# Fitting a minibinder to a helical patch on SAOUHSC_01763

An isoleucine flanked by two leucines sits near the end of a helix in SAOUHSC_01763, a bacterial UPF0758 protein. Together with a neighboring helix, it forms a hydrophobic patch bordered by charged side chains. Here we follow a 70-residue minibinder as it is mutated against that patch. All structures and binding changes come from a computer model's assessment of predicted interfaces, not from measurement.

The target: MPRERLLSHGAKSLSNTELLAILINTGRKGFSSIDISNELLKSASNLNELKKSSINDLIKVKGIGLQKAITLKAAFELGERMGRRAENNRIKITQPSDVADYMIPTMKDLTQEHFVILLLNSKNVVIKETCVFKGTLNSSIVHPREIFSIAVRENANAIIAVHNHPSGDVTPSQEDIITTMRLKECGLILGIDLLDHIIIGDNRFTSLVEAGYFDEND

The starting binder: DDDDDDGRVEFRALVEFVLKEYFGFDDGDSARIVRRFLRRMRRASPAARFQYFRALRRVARRIRRLRRRQ

Backbone model:
């Protein structure tokens, strides 16, 4: 059934137990591949700890012999390599122009406004980019609940807002300012600060921090 | 810090209200976020604490307005 579910609904529809059961392939008399997978997950506090298990630790699990342990270690190593490559391609934000340099190539020619949130870790590295709205920016349409639910789920330390003006003009509108203040307030409460809001135009940008809009609380 | 527990209870309740009613977080996530918020407040200057209170009250008032329009 896990193999059938993978074919019909994709790998994302499967639980960790079902994924492990596919990798293990077979069970043993009276102890299915699902049962073995449950024992694997019980042997460690989480998948990251299971990944660190040695072959000698893995074979201690009922139903796991040398061949199954080797298969698991190979799968974990491939997963680690894929994750390591993704981290090496991430950008670190130290100033507003870092955001603009990253975003201008993809946003300058868009014909509609796109409102994008960059999620940052504690080292100011972008860990996720998500477009939360397309179309004319309106304070009632940009929903802090949606933005910060994503940020909490992704364990973000901070966020940066970015949107383009198709006209090429980078002057903040009243709605841009209102939206920024709403996100800033929500970020303060949640402990996930809005660091800046960047407006992208025709090979230009405006940082609302540099323009003085973040200083108004004092 | 230790000399105004009643004030801290009021802030905790208001933060929990915002987290549950506006953001829709469950009890577990809300408890974690409240602990983080209180740690930040303890380390904050008086001016920063005032900004936290203003932000929290503004969001709470906005929640009440949105509920009346529904």
């Amino acid at each position: 059934m896990p193999r059938e579910r993978l074919l019909s609904h994709g790998a994302k529809s499967l639980s960790n137990t079902e994924l492990l059961a596919i990798l293990i392939n077979t069970g043993r008399k009276g102890f299915s591949s699902i049962d073995i997978s449950n024992e694997l997950l019980k042997s460690a506090s989480n998948l990251n700890e299971l990944k660190k298990s040695s072959i000698n630790d893995l074979i201690k699990v009922k139903g796991i012999g040398l061949q199954k342990a080797i298969t698991l270690k190979a799968a974990f190593e491939l997963g680690e390599r894929m994750g390591r490559r993704a981290e090496n391609n991430r950008i670190k934000i130290t100033q507003p122009s870092d955001v603009a340099d990253y975003m201008i190539p993809t946003m300058k020619d868009l014909t509609q406004e796109h409102f994008v949130i960059l999620l940052l870790n504690s080292k100011n590295v972008v860990i996720k980019e998500t477009c939360v709205f397309k179309g004319t920016l309106n304070s009632s349409i940009v929903h802090p609940r949606e933005i910060f639910s994503i940020a909490v789920r992704e364990n973000a330390n901070a966020i940066i807002a970015v949107h383009n003006h198709p006209s090429g003009d980078v002057t903040p509108s009243q709605e841009d300012i209102i939206t920024t203040m709403r996100l800033k307030e929500c970020g303060l409460i949640l402990g996930i600060d809005l660091l800046d809001h960047i407006i992208i135009g025709d090979n230009r940008f405006t940082s609302l921090v540099e323009a003085g809009y973040f200083d108004e609380n004092d | 810090d230790d000399d105004d527990d009643d004030g801290r209870v009021e802030f905790r309740a208001l933060v929990e209200f915002v987290l549950k009613e506006y953001f829709g977080f469950d009890d577990g996530d809300s408890a974690r976020i409240v602990r983080r918020f209180l740690r930040r407040m303890r380390r904050a200057s008086p001016a920063a604490r005032f900004q936290y209170f203003r932000a929290l009250r503004r969001v709470a008032r906005r929640i009440r307005r949105l509920r009346r329009r529904q």

The isoleucine is the target's I189, between L188 and L190. Target F148 and V152 lie on the neighboring helix, with E185 and D193 at the margins. The binder meets this surface with three helices and a loop. Each step mutates the incumbent, the best design so far, and is compared with it.

## Around the target's I189

The first step is R32->W/R58->Y. On the binder's second helix, R32 only grazes target V152, while R58, on the third, lies against target E185 and forms a salt bridge with it. The pair is disfavored by the calculation. The variant has no reliable pose, so its contacts cannot be read. Tyrosine cannot replace arginine's charge, which is a plausible cost, but the tryptophan could also be responsible.

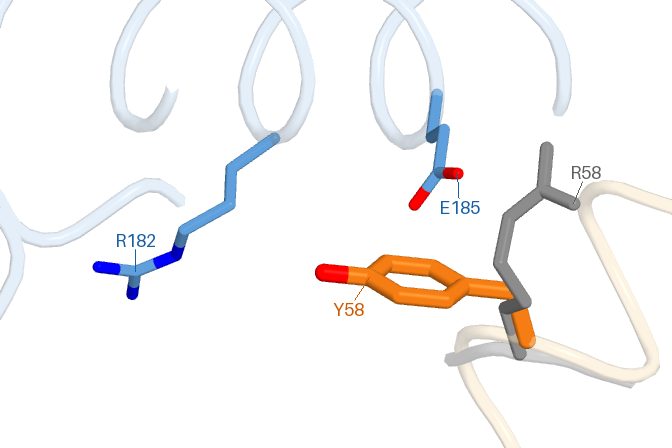
R58->Y near target R182 and E185, with the variant laid onto the starting design's pose; in the close-ups, the old side chain is gray, the new one orange and the target's residues blue. Dashes in these pictures mark polar contacts in a single prediction; some don't hold up in repeat predictions, and the text doesn't count them.

Next comes F37->V, on the second helix, where the phenylalanine ring rests on target I189. The predicted effect is strongly positive, and this variant becomes the incumbent. Valine itself only brushes target I189, L190 and G191, but other contacts shift. Binder Y52 now packs against I189 and hydrogen-bonds to its backbone, and binder R32 hydrogen-bonds to target N155. Binder Y22 and F23 give up their packing on target P144 and R145, respectively. The ring may have been a wedge, and removing it seems to let its neighbors settle onto the target.

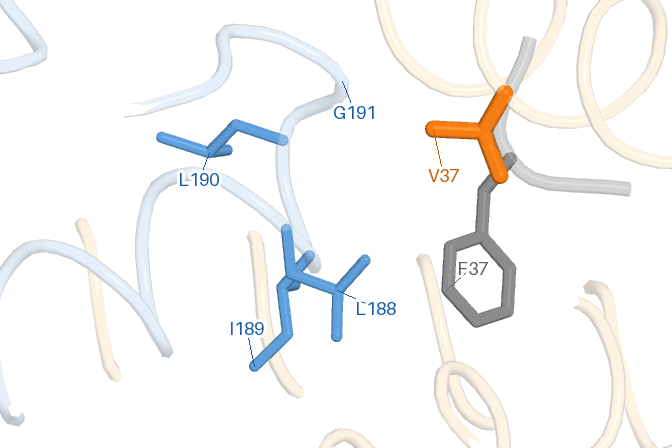
F37->V beside target L188, I189, L190 and G191.

The following step pairs I33->M/R54->Q. Binder I33, on the second helix, nestles against target V152 and L190, and R54, on the third, makes glancing contact with target D218. The calculation strongly disfavors the result. Methionine keeps the isoleucine's partners and also reaches target I192, while glutamine has no lasting contact. A longer reach is evidently no guarantee of a better fit, though this step alone cannot divide the blame.

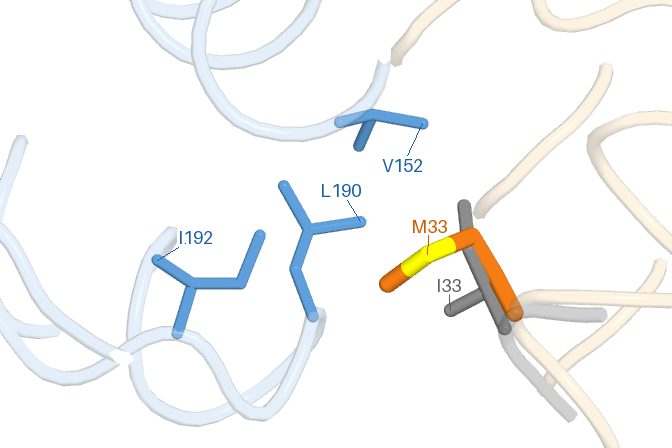
I33->M with target V152, L190 and I192.

A55->G removes a third-helix methyl group that lightly touches target E185, L188 and I189. Its predicted effect is negative. Glycine makes no steady contact with the target, and its flexibility tends to destabilize helices, so the cost could lie in either packing or shape.

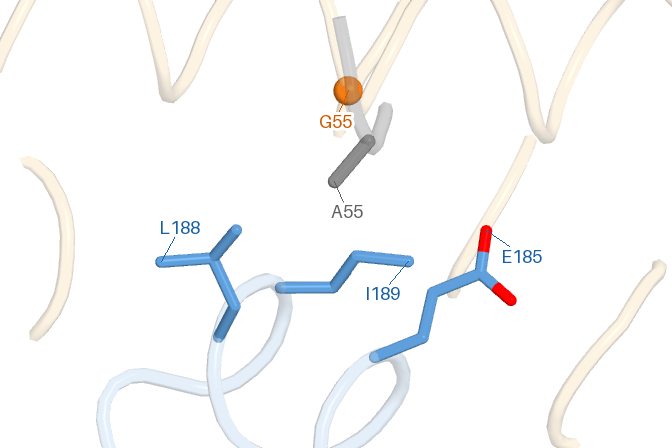
A55->G opposite target E185, L188 and I189.

One turn along, V59->A shortens a side chain that presses on target E185 and I189. The calculation is essentially indifferent, and the incumbent stays. Alanine just skims I189, and binder R32 loses its hydrogen bond to target N155, but binder A55 now packs on E185 and I189. That neighbor may be making up for the missing bulk.

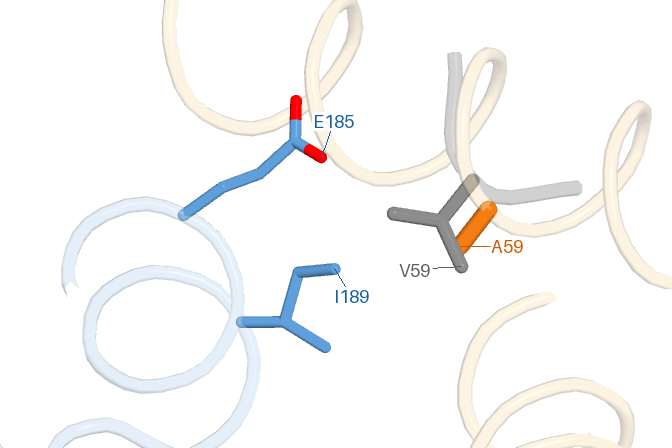
V59->A next to target E185 and I189.

## The second helix and the target's V152

In R36->Y/L56->I, the second-helix arginine starts in loose contact with target A156, L190, G191 and I192, and the third-helix leucine sits on target I189. This combination is disfavored by the calculation. Isoleucine still meets I189, tyrosine packs on G191, and binder Y22 packs on target C186, while the bond from binder R32 to target N155 disappears. A rigid ring may suit these target loops less well than a flexible, polar arginine. However, isoleucine is also a poorer helix former than leucine, and the two effects cannot be separated.

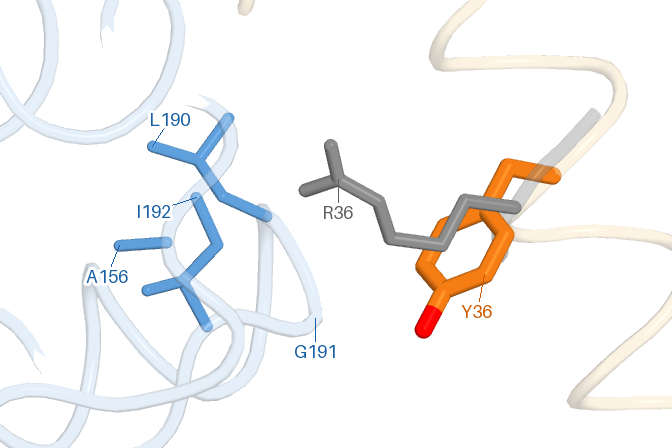
R36->Y among target A156, L190, G191 and I192.

Now I33->M is made alone, again replacing the isoleucine that spans target V152 and L190. The predicted effect is strongly negative. Methionine touches the same residues, and binder R32 lets go of target N155. That bond was also lost with V59->A at no evident cost, so it is an unlikely explanation by itself. More probably, the long, flexible methionine fits this spot less well than compact isoleucine. This mutation could account for the earlier result with R54->Q.

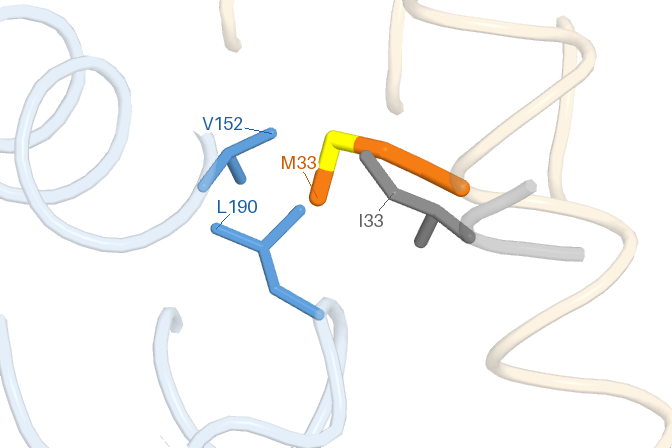
I33->M against target V152 and L190.

D29->W/R32->V alters the start of the same helix, where the aspartate grazes target V152 and the arginine hydrogen-bonds to target N155. The predicted effect is about neutral, and neither mutation is kept. Tryptophan lies across target V152 and R153, whereas valine has no stable partner. New packing may offset the lost polar contact, or neither may matter much.

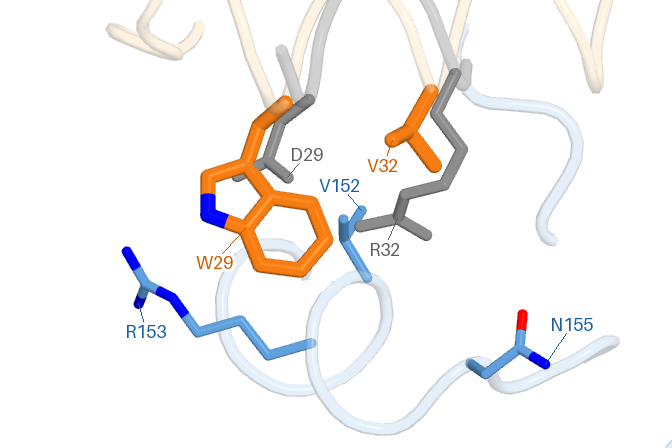
D29->W/R32->V near target V152, R153 and N155.

## The loop and the surrounding helices

F25->Y adds a hydroxyl to a ring in the loop between the binder's first and second helices, where it packs on target S149, V152 and L190. The calculation disfavors it. Tyrosine holds on to S149 and V152 but no longer packs on L190. The larger, more polar ring probably sits awkwardly at the edge of the hydrophobic patch.

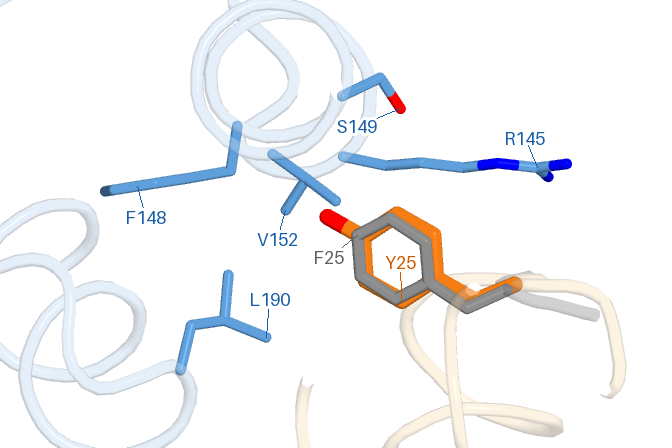
F25->Y with target R145, F148, S149, V152 and L190.

Y22->W/I33->V enlarges a first-helix residue that lightly touches target P144, R145 and C186, and trims the isoleucine on target V152 and L190. Here the predicted effect is negative. Tryptophan finds no steady contact, while valine retains both partners. Binder D29 and R36 gain packing on target V152 and G191, respectively, and the R32 bond to target N155 goes. Valine may underfill the space that isoleucine occupies, although the disengaged tryptophan is an equally possible cause.

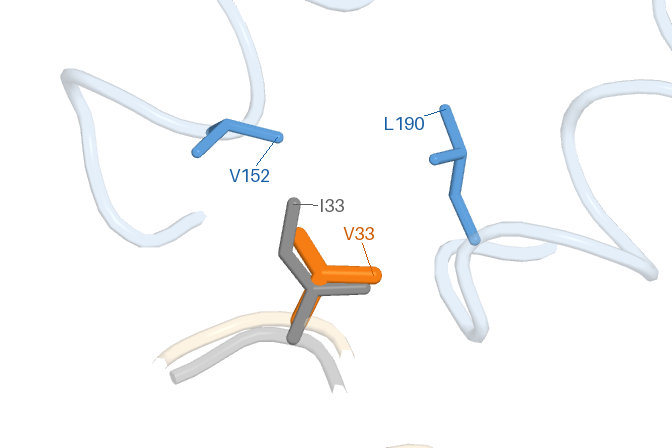
I33->V facing target V152 and L190.

With F25->W/V59->K, both side chains grow. The loop phenylalanine covers target S149, V152 and L190, and the third-helix valine rests on target E185 and I189. The variant is disfavored by the calculation. Yet tryptophan adds packing on target F148 and a hydrogen bond to S149, lysine keeps the valine's partners while forming a salt bridge with E185, and binder V37 packs on L190. These contacts do not explain the outcome. Crowding, or the cost of partly burying a charge, might outweigh them.

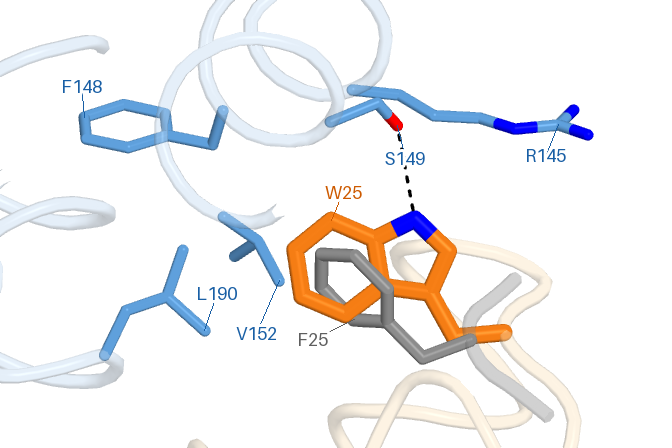
F25->W beside target R145, F148, S149, V152 and L190.

F25->L/I63->V replaces that same ring on target S149, V152 and L190, along with a third-helix isoleucine that has no steady target contact. The pair is favored by the calculation, and both mutations pass into the new incumbent. Leucine packs only on V152, and V63 stays clear of the target. Binder F23 loses a backbone hydrogen bond to target R145, but the second helix gains: D29 packs on target V152, R32 hydrogen-bonds to the backbone of V152, and R36 packs on target G191. A smaller loop residue may let this helix seat better, which would fit the results with larger rings. Still, neither mutation is tested alone.

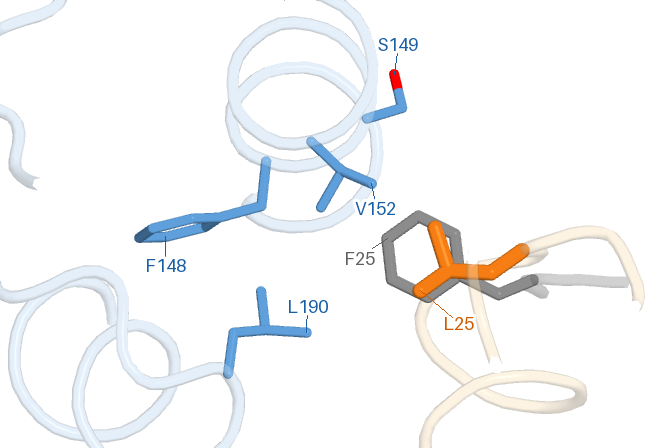
F25->L with target F148, S149, V152 and L190.

## The edges of the interface

Y22->D puts an acid in place of the first-helix tyrosine, which now skims target P144, R145, R182 and C186. Despite the nearby arginines, the predicted effect is negative. Aspartate only brushes R145 and forms no salt bridge, though binder L19 gains packing on target L190. Tyrosine may provide useful loose cover here that neither a short acid nor the earlier tryptophan reproduces.

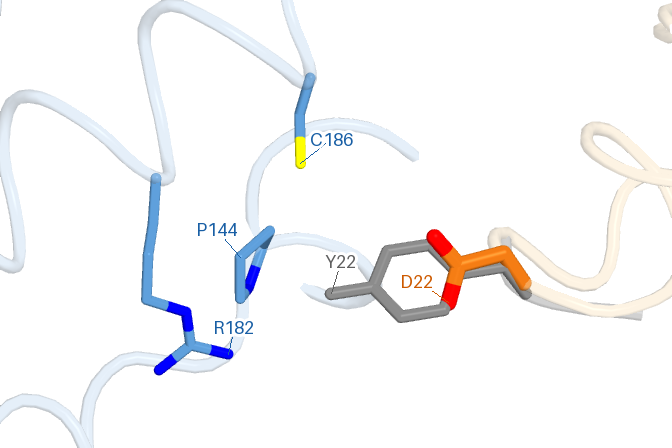
Y22->D near target P144, R182 and C186.

Q51->A shortens a third-helix glutamine that leans on D218, the last residue of the target chain. The calculation shows no real preference, so the incumbent stands. Alanine makes faint contact with target L188, and binder R62 is no longer close to the like-charged target R182. Chain ends are often mobile, so the lost packing may be worth little.

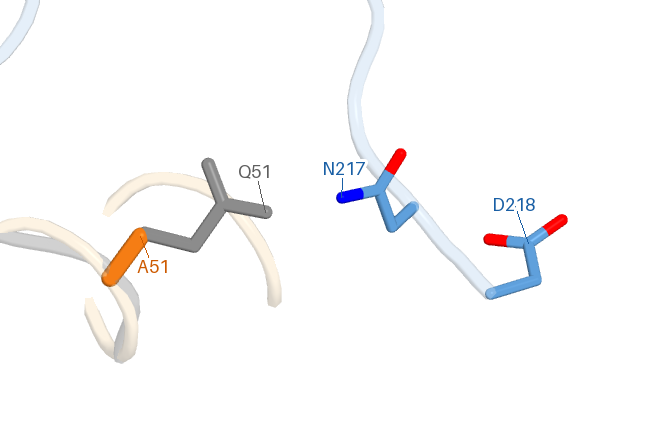
Q51->A beside target N217 and D218.

L19->Q/R67->F swaps a first-helix leucine that grazes target L190 and a third-helix arginine with no regular target partner. These mutations are disfavored by the calculation. Glutamine still grazes L190, and phenylalanine makes no steady contact. Binder V37 packs on L190, and binder R62 again moves clear of target R182. The contacts offer little explanation, and the cost may lie within the binder's own fold.

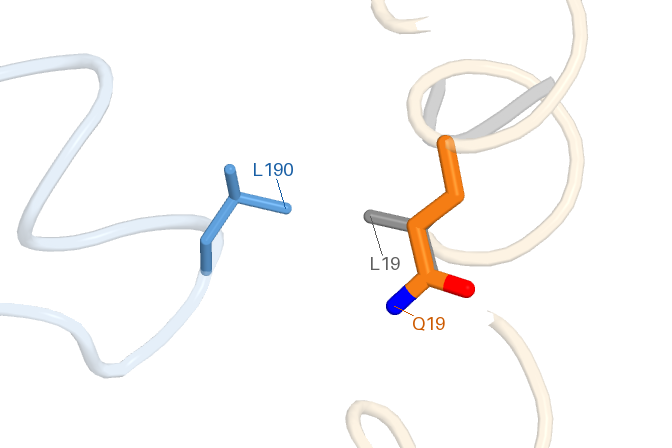
L19->Q next to target L190.

## What the target wants

The best design overall carries F25->L/F37->V/I63->V. It is strongly favored over the start by the calculation, and its interface is predicted with confidence.

Its sequence: DDDDDDGRVEFRALVEFVLKEYFGLDDGDSARIVRRVLRRMRRASPAARFQYFRALRRVARRVRRLRRRQ

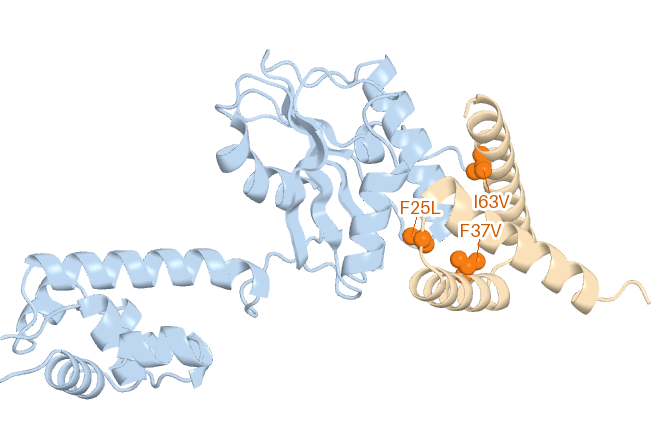
The whole final complex, with the target pale blue, the binder pale orange and the side chains that differ from the start as orange spheres.

The predictions favor a closely fitted hydrophobic center. Binder F23 covers target F148, C186 and L190, while I33 spans target V152 and L190. Binder Y52 packs on target L188 and I189 and hydrogen-bonds to the I189 backbone. Isoleucine is the preferred choice among those tried at binder position 33. Position 37 does much better with a small valine than with phenylalanine, and the best design has leucine at 25. On the third helix, position 55 prefers alanine to glycine, and 59 accepts valine or alanine.

Around that center, binder arginines meet the target's polar rim. R32 hydrogen-bonds to target N155 and the V152 backbone, and R36 to target N157 and the G191 backbone. R40 pairs with target D193, and R58 and R62 with target E185. These are features of the favored model, though none is isolated as essential.

The calculation argues against methionine at binder position 33, glycine at 55, aspartate at 22 and tyrosine at 25, with weaker evidence against tryptophan at 25. Adding bulk simply to touch more of the target brings no predicted gain here. The largest predicted improvement comes from a smaller side chain that appears to make room for its neighbors.